# A nanobody against the loops and strands of RsmD

Charged and greasy side chains lie close together at this site on RsmD, the 16S rRNA (guanine(966)-N(2))-methyltransferase from Eubacteriales. Its loops carry carboxylates, while isoleucines, a leucine and arginines sit nearby. A binder has to cover nonpolar surface while making up for the water it strips from the neighbouring charges.

Target sequence: MRIIAGRSKGRILESIKGRNTRPTSDKVKEALFNIIQGRIPESIVLDIFAGTGNLGLESLSRGANRAIFIDNDIKAVKTIKRNCYNLGYEKQSEIYRNDAARGLTELSKRDILFDIIFMDPPYGRGYEEPLLQLIYDLNILHNDGIIVIEHDSKTVLPIRIAGLYCYDSRKYGGTGVSFYRKE

Starting nanobody (VHH): QVQLVESGGGSVQAGGSLRLSCAASGTTSGLRIFGWFRQAPGKEREGVAALRPALGYTYYADSVKGRFTVSLDNAKNTVYLQMNSLKPEDTALYYCAASDDPFWYRNFLRQFDYWGQGTQVTVSA

Predicted complex (target, then binder):
């Protein structure tokens, strides 16, 4: 996995040893970032199920101001920390080991609003809808912000859930990417 | 350090317009969010408008939506508040505020660390 664009273009991200973590392919990452590129400069990004930090780090490379990473796997957290250090993003990053729902709940206590929230949960586990509901209920998405979800292309996500609306959806082979905003 | 100086206040009849200016000086390159607040006699300071220039995001209090517009001139490091259709209840001391904090907070007062001294706006009936 590599950084595709920005100040860290071409840099290779370290992988997570000994875990079967599905990373976003370079093709899918390039496509989704082309869609959202106007939203990246100076943005505040949340990367849930962060893995190697692939999406959050790509955002920082393209001009995001801060990225917060959540993953419940200690090996993933250590890998994100090494990647942030190697790329020089330590001061722009916060990295938390936590369950996604608990991590979101703790972040809501900070009164922070995010511009972009990435979710790349394990396929087939039903995380998508409950987490969308929770993000809306916790009021952590800026009114002009978006949620970007990677999912199995076979998974059908609702066009509306709580006050969120799916305004775009794309397929790239076996991967779907869905984009949500507040109505 | 950052210094904010407001100007453009004054007296105007109801229905009139005023444009407030806030000149920022010092180490301004890190400023990410600008806001306008007001405080009427005997009341608490309240948020009026805010701007995050990089994303073009704006906020307006319900009481001023459609009447007030916040903007930034990057070349002059000056933020503006255009106030149209002014009402007597808009009478207040108006403050410019700025933040180099990267985050956008729901609690509007928490957002800002730099404040101007204020400029008086008086709207007569």
């Amino acid at each position: 996995m590599r950084i595709i664009a920005g100040r860290s273009k071409g840099r290779i991200l370290e992988s997570i040893k000994g875990r079967n973590t599905r990373p976003t392919s370079d093709k899918v990452k390039e496509a989704l970032f082309n869609i959202i590129q106007g939203r990246i400069p100076e943005s505040i990004v949340l990367d849930i199920f962060a893995g190697t930090g692939n999406l959050g780090l790509e955002s920082l490379s393209r001009g995001a101001n801060r990225a917060i990473f959540i993953d419940n796997d200690i090996k993933a957290v250590k890998t994100i920390k090494r990647n942030c250090y190697n790329l020089g993003y330590e001061k722009q990053s916060e990295i938390y080991r936590n369950d996604a729902a608990r991590g979101l709940t703790e972040l809501s206590k900070r009164d922070i609003l995010f511009d972009i929230i990435f979710m790349d949960p394990p396929y087939g586990r039903g995380y998508e809808e409950p987490l969308l509901q929770l993000i809306y209920d916790l009021n952590i998405l800026h009114n002009d912000g978006i949620i970007v979800i990677e999912h199995d292309s076979k998974t059908v996500l609702p066009i509306r859930i709580a006050g969120l609306y799916c305004y775009d959806s794309r397929k790239y082979g076996g991967t779907g990417v869905s984009f949500y905003r507040k109505e | 350090q950052v210094q904010l100086v407001e100007s453009g206040g004054g007296s105007v009849q109801a229905g009139g317009s005023l444009r407030l200016s806030c000149a920022a000086s010092g180490t301004t390159s890190g400023l990410r969010i600008f806001g306008w607040f007001r405080q009427a006699p005997g009341k608490e300071r309240e948020g009026v408008a805010a701007l995050r220039p990089a994303l073009g995001y704006t906020y307006y209090a319900d009481s001023v939506k459609g009447r007030f517009t916040v903007s930034l001139d990057n070349a002059k490091n000056t933020v503006y508040l255009q106030m149209n259709s002014l009402k007597p209840e808009d009478t207040a001391l108006y403050y410019c505020a700025a933040s180099d904090d990267p985050f956008w907070y729901r609690n509007f007062l928490r957002q800002f660390d730099y404040w101007g001294q204020g400029t008086q706006v008086t709207v007569s009936a």

All structures and outcomes here come from computation, with nothing measured at the bench. Residues are numbered sequentially along each chain, not by an antibody scheme. Each variant is compared with its parent, the best design up to that point.

In the starting model, the binder's CDR1 offers R32 to target E42. In CDR2, R52 pairs with target D115, while A54, L55 and Y57 rest against the surrounding surface. CDR3 residues P102 to N107 run from target I44 and R66 along the loop formed by target D111, I112 and L113.

## CDR1 beside target E42

The variant R32N+R110K ranks lower than the parent. Binder R32 forms a salt bridge with target E42, whereas the shorter, neutral asparagine only grazes E42 and N65. Binder position 110, in CDR3, makes marginal contact with the target's own R110 and D111 as either arginine or lysine. The lost salt bridge is the likelier cause, although the two edits are not separated.

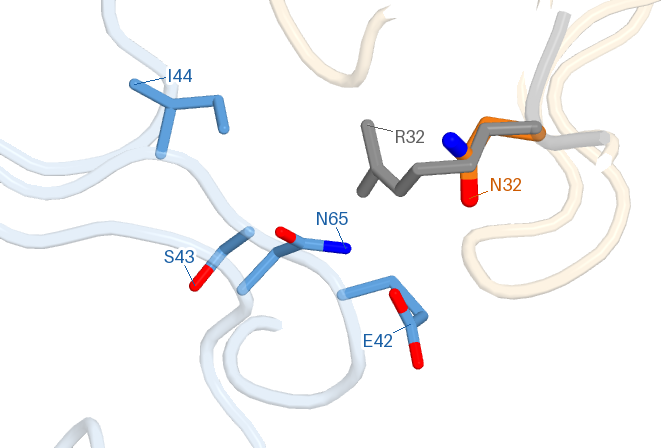
Binder edit R32N, with the old side chain in gray, the new one in orange, and target E42, S43, I44 and N65 in blue. Here and below, any dashes link polar atoms that lie close in one sampled model; some don't hold up in repeat predictions, and the text doesn't count them.

## The aromatic contacts and their neighbours

Y57D+F103L is predicted to be very harmful. In the parent, binder Y57 lies against target H142 and D144 and hydrogen bonds to the D144 backbone, while binder F103 covers target I44, R66 and I112. The variant cannot be placed reliably, so its contacts are unknown. Aspartate would bring a negative charge near target D144, and leucine may cover less of the nonpolar patch than a phenyl ring does.

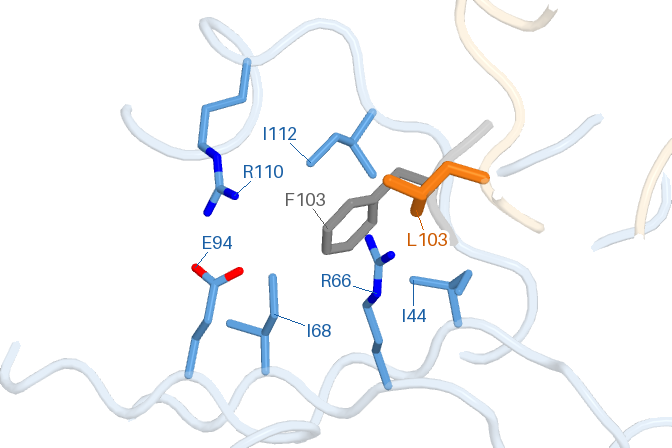
Binder edit F103L among target I44, R66, I68 and I112.

With Y57I+Y105G, the design ranks far lower. Besides the Y57 contacts, the parent has binder Y105 resting on target D111 and I112. No dependable complex emerges for the variant. Isoleucine lacks the tyrosine hydroxyl, and glycine both removes a ring and loosens the CDR3 backbone, so either edit could be responsible.

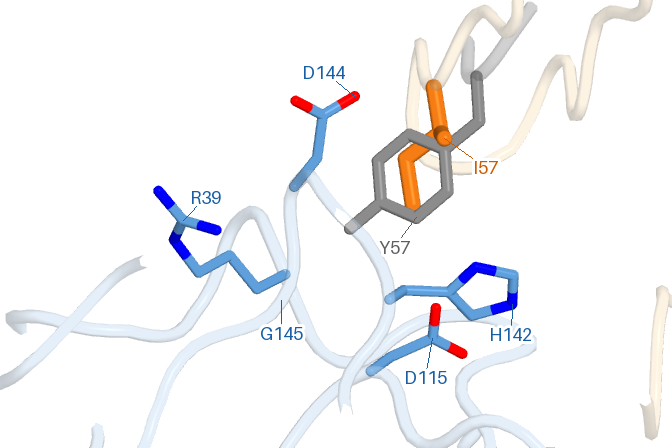
Binder edit Y57I near target D115, H142 and D144.

R32P+Y105D also ranks far below the parent. It removes the side chains that pair with target E42 and cover target D111 and I112, and the binding geometry becomes uncertain. Proline may distort CDR1, while an aspartate at binder position 105 would probably be repelled by target D111.

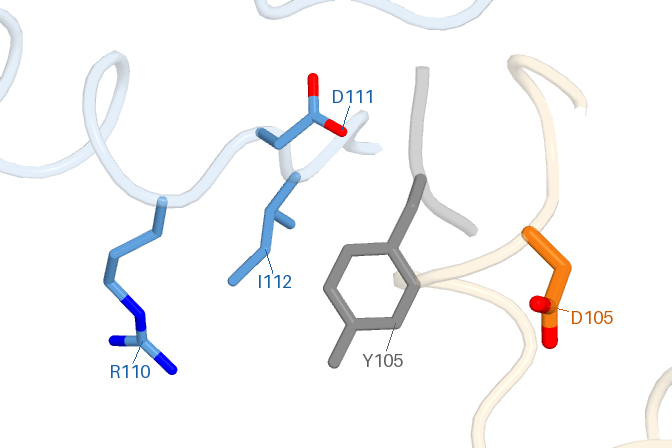
Binder edit Y105D, laid onto the parent's pose, beside target R110, D111 and I112.

The pair R32Q+R110A is predicted to be strongly harmful. Glutamine cannot reproduce the salt bridge from binder R32 to target E42, while alanine replaces an arginine that only brushes the target. The model finds no trustworthy placement. Losing the charge at position 32 again fits the result, but the contacts do not explain why the drop exceeds that of R32N+R110K.

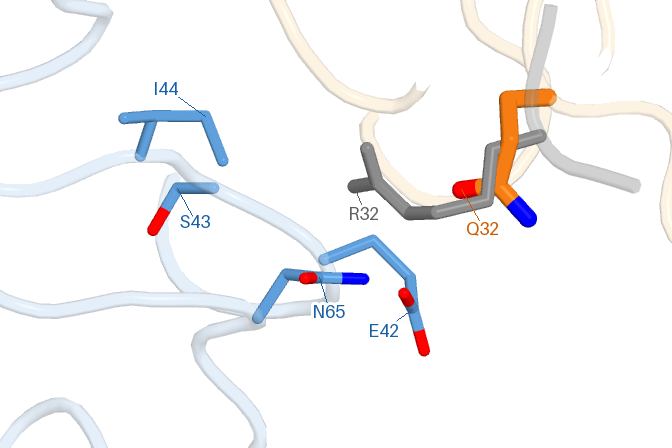
Binder edit R32Q next to target E42, S43, I44 and N65.

F103K+R110L ranks much lower too. Its orientation on the target is unresolved, but in the parent's arrangement a lysine at binder position 103 would put a positive charge against two target isoleucines and beside target R66. That mismatch seems a likelier cause than the change at peripheral binder position 110.

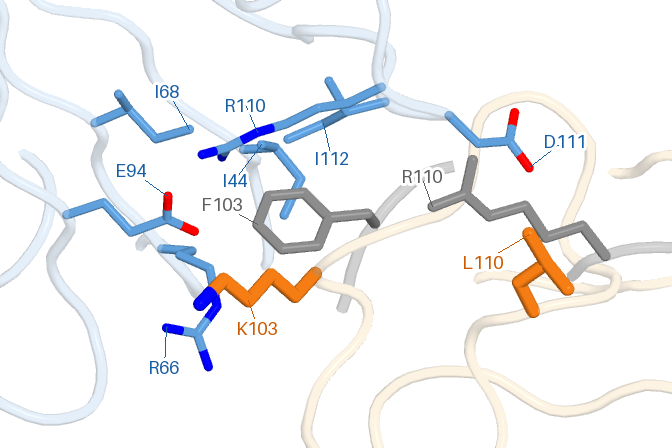
Binder edits F103K and R110L with target I44, R66, R110, D111 and I112.

For F103V+W104N+Y105N, the predicted harm is large. Three consecutive CDR3 rings disappear, including binder W104, which lies against target L113 and H142 and makes a main-chain hydrogen bond to the L113 backbone. Asparagine could keep that bond in principle, but the model cannot settle on a complex. The rings plausibly supply nonpolar surface and hold the backbone in register, though their separate contributions are unknown.

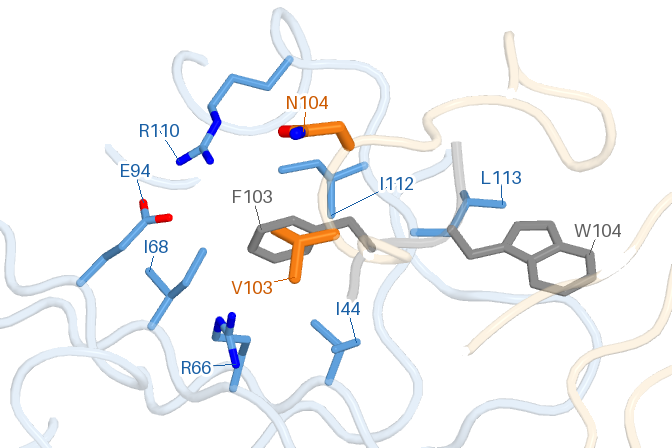
Binder edits W104N and F103V, overlaid on the parent's pose, with target I44, R66, I112 and L113.

A54W+P102D+F103P ranks far lower than the parent. Before the edits, binder A54 touches target E42, and binder P102 leans on target R66 next to the F103 ring. Afterwards there is no reliable structure to inspect. Tryptophan may be too bulky at position 54, and shifting the proline by one residue could reshape CDR3 as well as removing the phenyl ring.

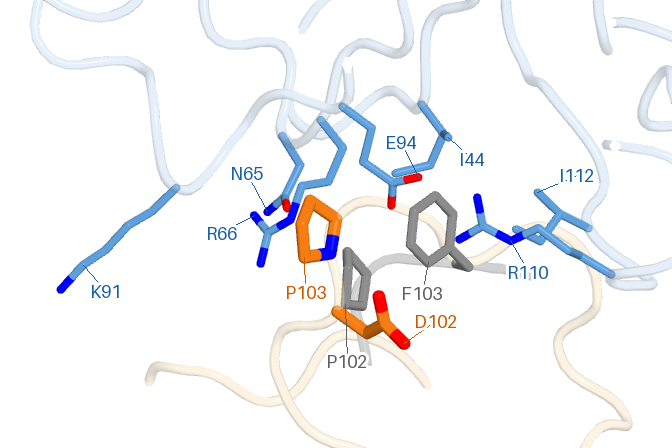
Binder edits F103P and P102D, laid onto the parent's pose, near target I44, N65, R66 and I112.

## Around target E42 and D115

R32N+R52Q+Y105N is predicted to be very harmful. The edits neutralize the binder's salt-bridge partners for target E42 and D115 and take away the ring that lies on target D111 and I112. The variant's placement is uncertain. Amides can still hydrogen bond, but they are probably poor substitutes for this combination of charge and aromatic surface.

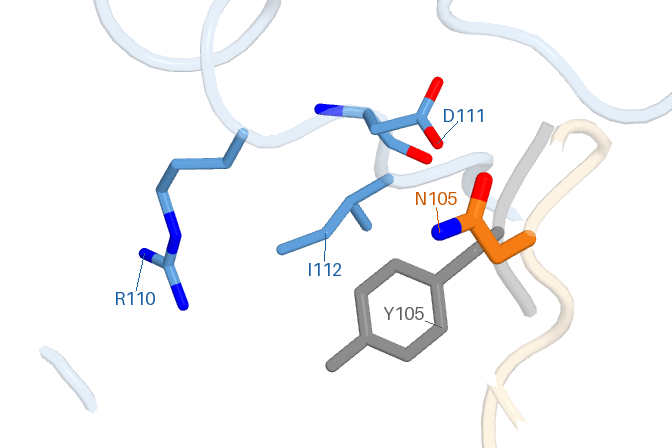
Binder edit Y105N, superposed on the parent's pose, with target R110, D111 and I112.

R32K+L55R ranks higher and becomes the parent. Binder K32 keeps the salt bridge with target E42. In CDR2, L55 simply rests against target R39, whereas R55 hydrogen bonds to the backbone of target R39 and P41, lies along E42, S43 and D115, and forms a salt bridge with D115. Binder Y57 also gains packing and a hydrogen bond with target D115.

Arginine suits such a spot because its guanidinium group can serve backbone carbonyls and a carboxylate at once. The new contacts suggest that L55R drives the gain, although it is not tested alone.

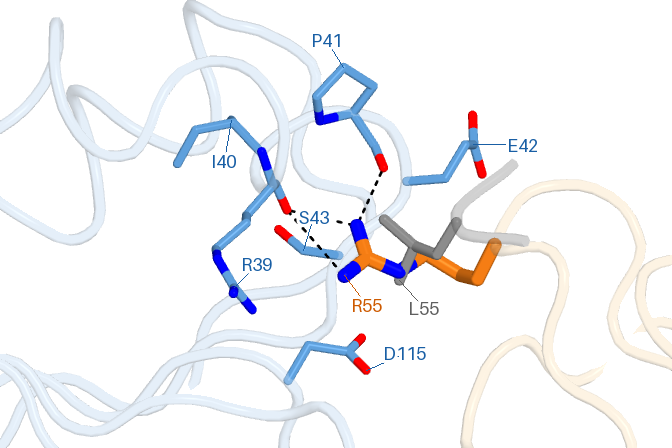
Binder edit L55R with target R39, P41, E42, S43 and D115.

## The rim of the interface and target D111

S29F+R110Q is predicted to be helpful, and both edits carry forward. Neither binder position 29 in CDR1 nor 110 in CDR3 holds a persistent target contact in the parent or the variant, so the contacts do not explain the gain. The result does indicate that this parent can do without a positive charge at position 110.

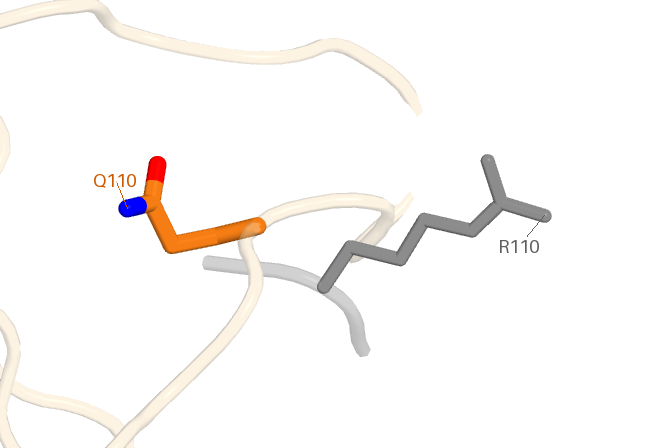
Binder edit R110Q, with no target residue near enough to draw.

The CDR3 variant S99T+R106K ranks higher and takes over as parent. Binder position 99 has no lasting target contact as serine or threonine. Binder K106 does what R106 does in the parent: it forms a salt bridge and a main-chain hydrogen bond with target D111, lies against D111, L113 and N139, and hydrogen bonds to the backbone of target L138 and N139. Either long, positive side chain appears to fit, and the unchanged contacts leave the improvement unexplained.

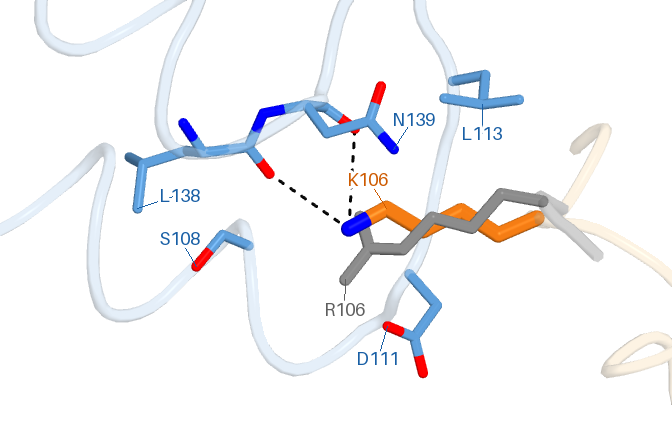
Binder edit R106K among target D111, L113, L138 and N139.

Y57V+K106Y ranks far lower, so neither edit is kept. In this parent, binder Y57 hydrogen bonds to target D115 and sits against D115 and H142. Valine cannot make that side-chain bond, and tyrosine at binder position 106 has no charge to pair with target D111. Either loss could account for the model's failure to place the variant with confidence.

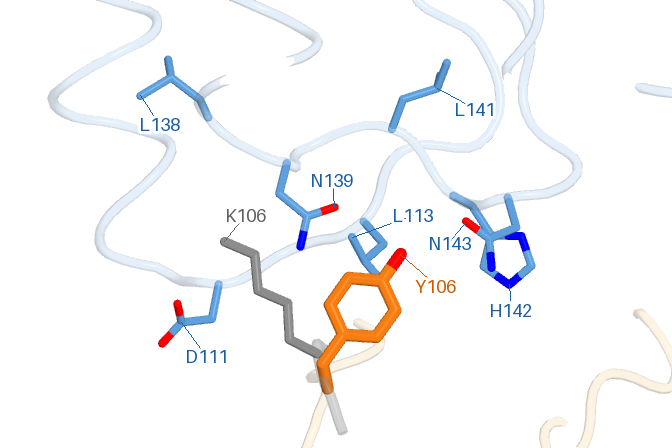
Binder edit K106Y, laid onto the parent's pose, near target D111, L113, L138 and N139.

G30R+D100E+F108P is predicted to be helpful and gives the new parent. None of these binder positions, 30 in CDR1 or 100 and 108 in CDR3, touches the target consistently before or after. Some contacts elsewhere are even lost: binder W104 with target L113, binder Y105 with target R110, and the hydrogen bond from binder K106 to the target N139 backbone. Proline might restrain CDR3 in a useful shape, but the contacts themselves offer no explanation.

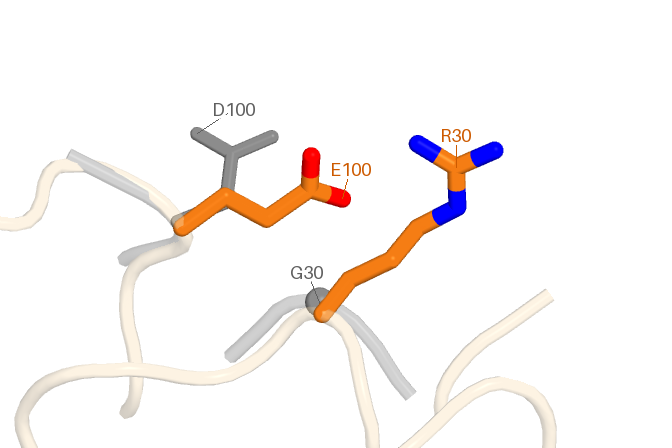
Binder edits G30R and D100E, with no target residue close enough to show.

## The target surface from E42 to R66

R52H+P102W+Y105V is predicted to be strongly harmful, and the parent stays. By this stage, binder R52 pairs with target E42 instead of D115 and also hydrogen bonds to the E42 backbone. Binder P102 nestles against target I44, N65 and R66, and binder Y105 still covers target D111 and I112. The variant yields no dependable complex. Histidine is shorter than arginine and mostly neutral, tryptophan may crowd the proline's niche, and valine lacks a ring, so any of the three could contribute.

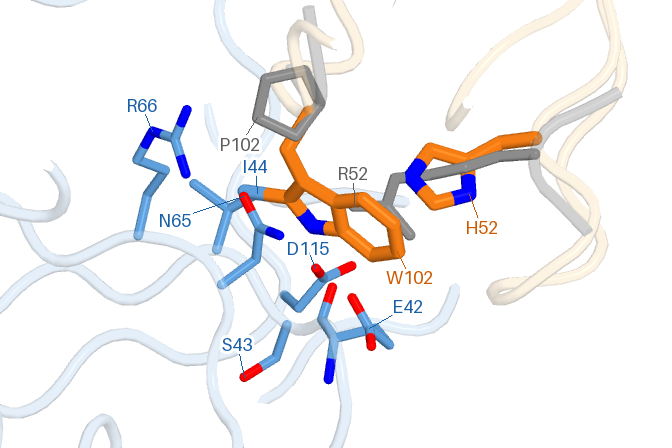
Binder edits P102W and R52H with target E42, I44, N65, R66 and D115.

## The interface as a whole

The best design carries S29F+G30R+R32K+L55R+S99T+D100E+R106K+F108P+R110Q. It ranks far higher than the starting nanobody, and its interface is predicted with confidence.

Final sequence: QVQLVESGGGSVQAGGSLRLSCAASGTTFRLKIFGWFRQAPGKEREGVAALRPARGYTYYADSVKGRFTVSLDNAKNTVYLQMNSLKPEDTALYYCAATEDPFWYKNPLQQFDYWGQGTQVTVSA

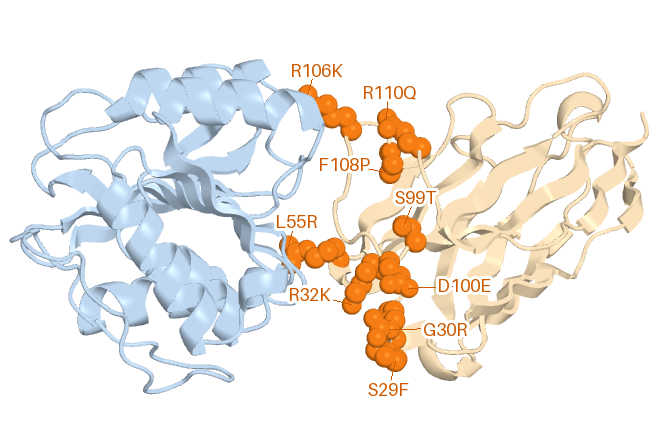
The final complex, with the target in pale blue, the binder in pale orange, and side chains that differ from the start as orange spheres.

The predictions favor long, positive side chains facing the target's acidic loops: binder K32 and R52 at target E42, binder R55 at target D115, and binder K106 at target D111. Lysine and arginine both make the salt bridge at positions 32 and 106, and the residues at 52, 55 and 106 also hydrogen bond to the target backbone.

They also favor keeping the binder's rings. In CDR3, P102 and F103 cover the patch around target I44 and R66, W104 meets target H142 and pairs with the L113 backbone, and Y105 lies on target D111 and I112. In CDR2, Y57 offers packing and a hydrogen bond to target D115. Because the edits come in groups, these preferences are inferred from recurring patterns.

Binder positions without steady contacts leave the most room for change. The predictions argue against neutralizing the salt-bridge partners, trading the contacting aromatics for smaller or polar residues, and placing a charge beside a like charge on the target.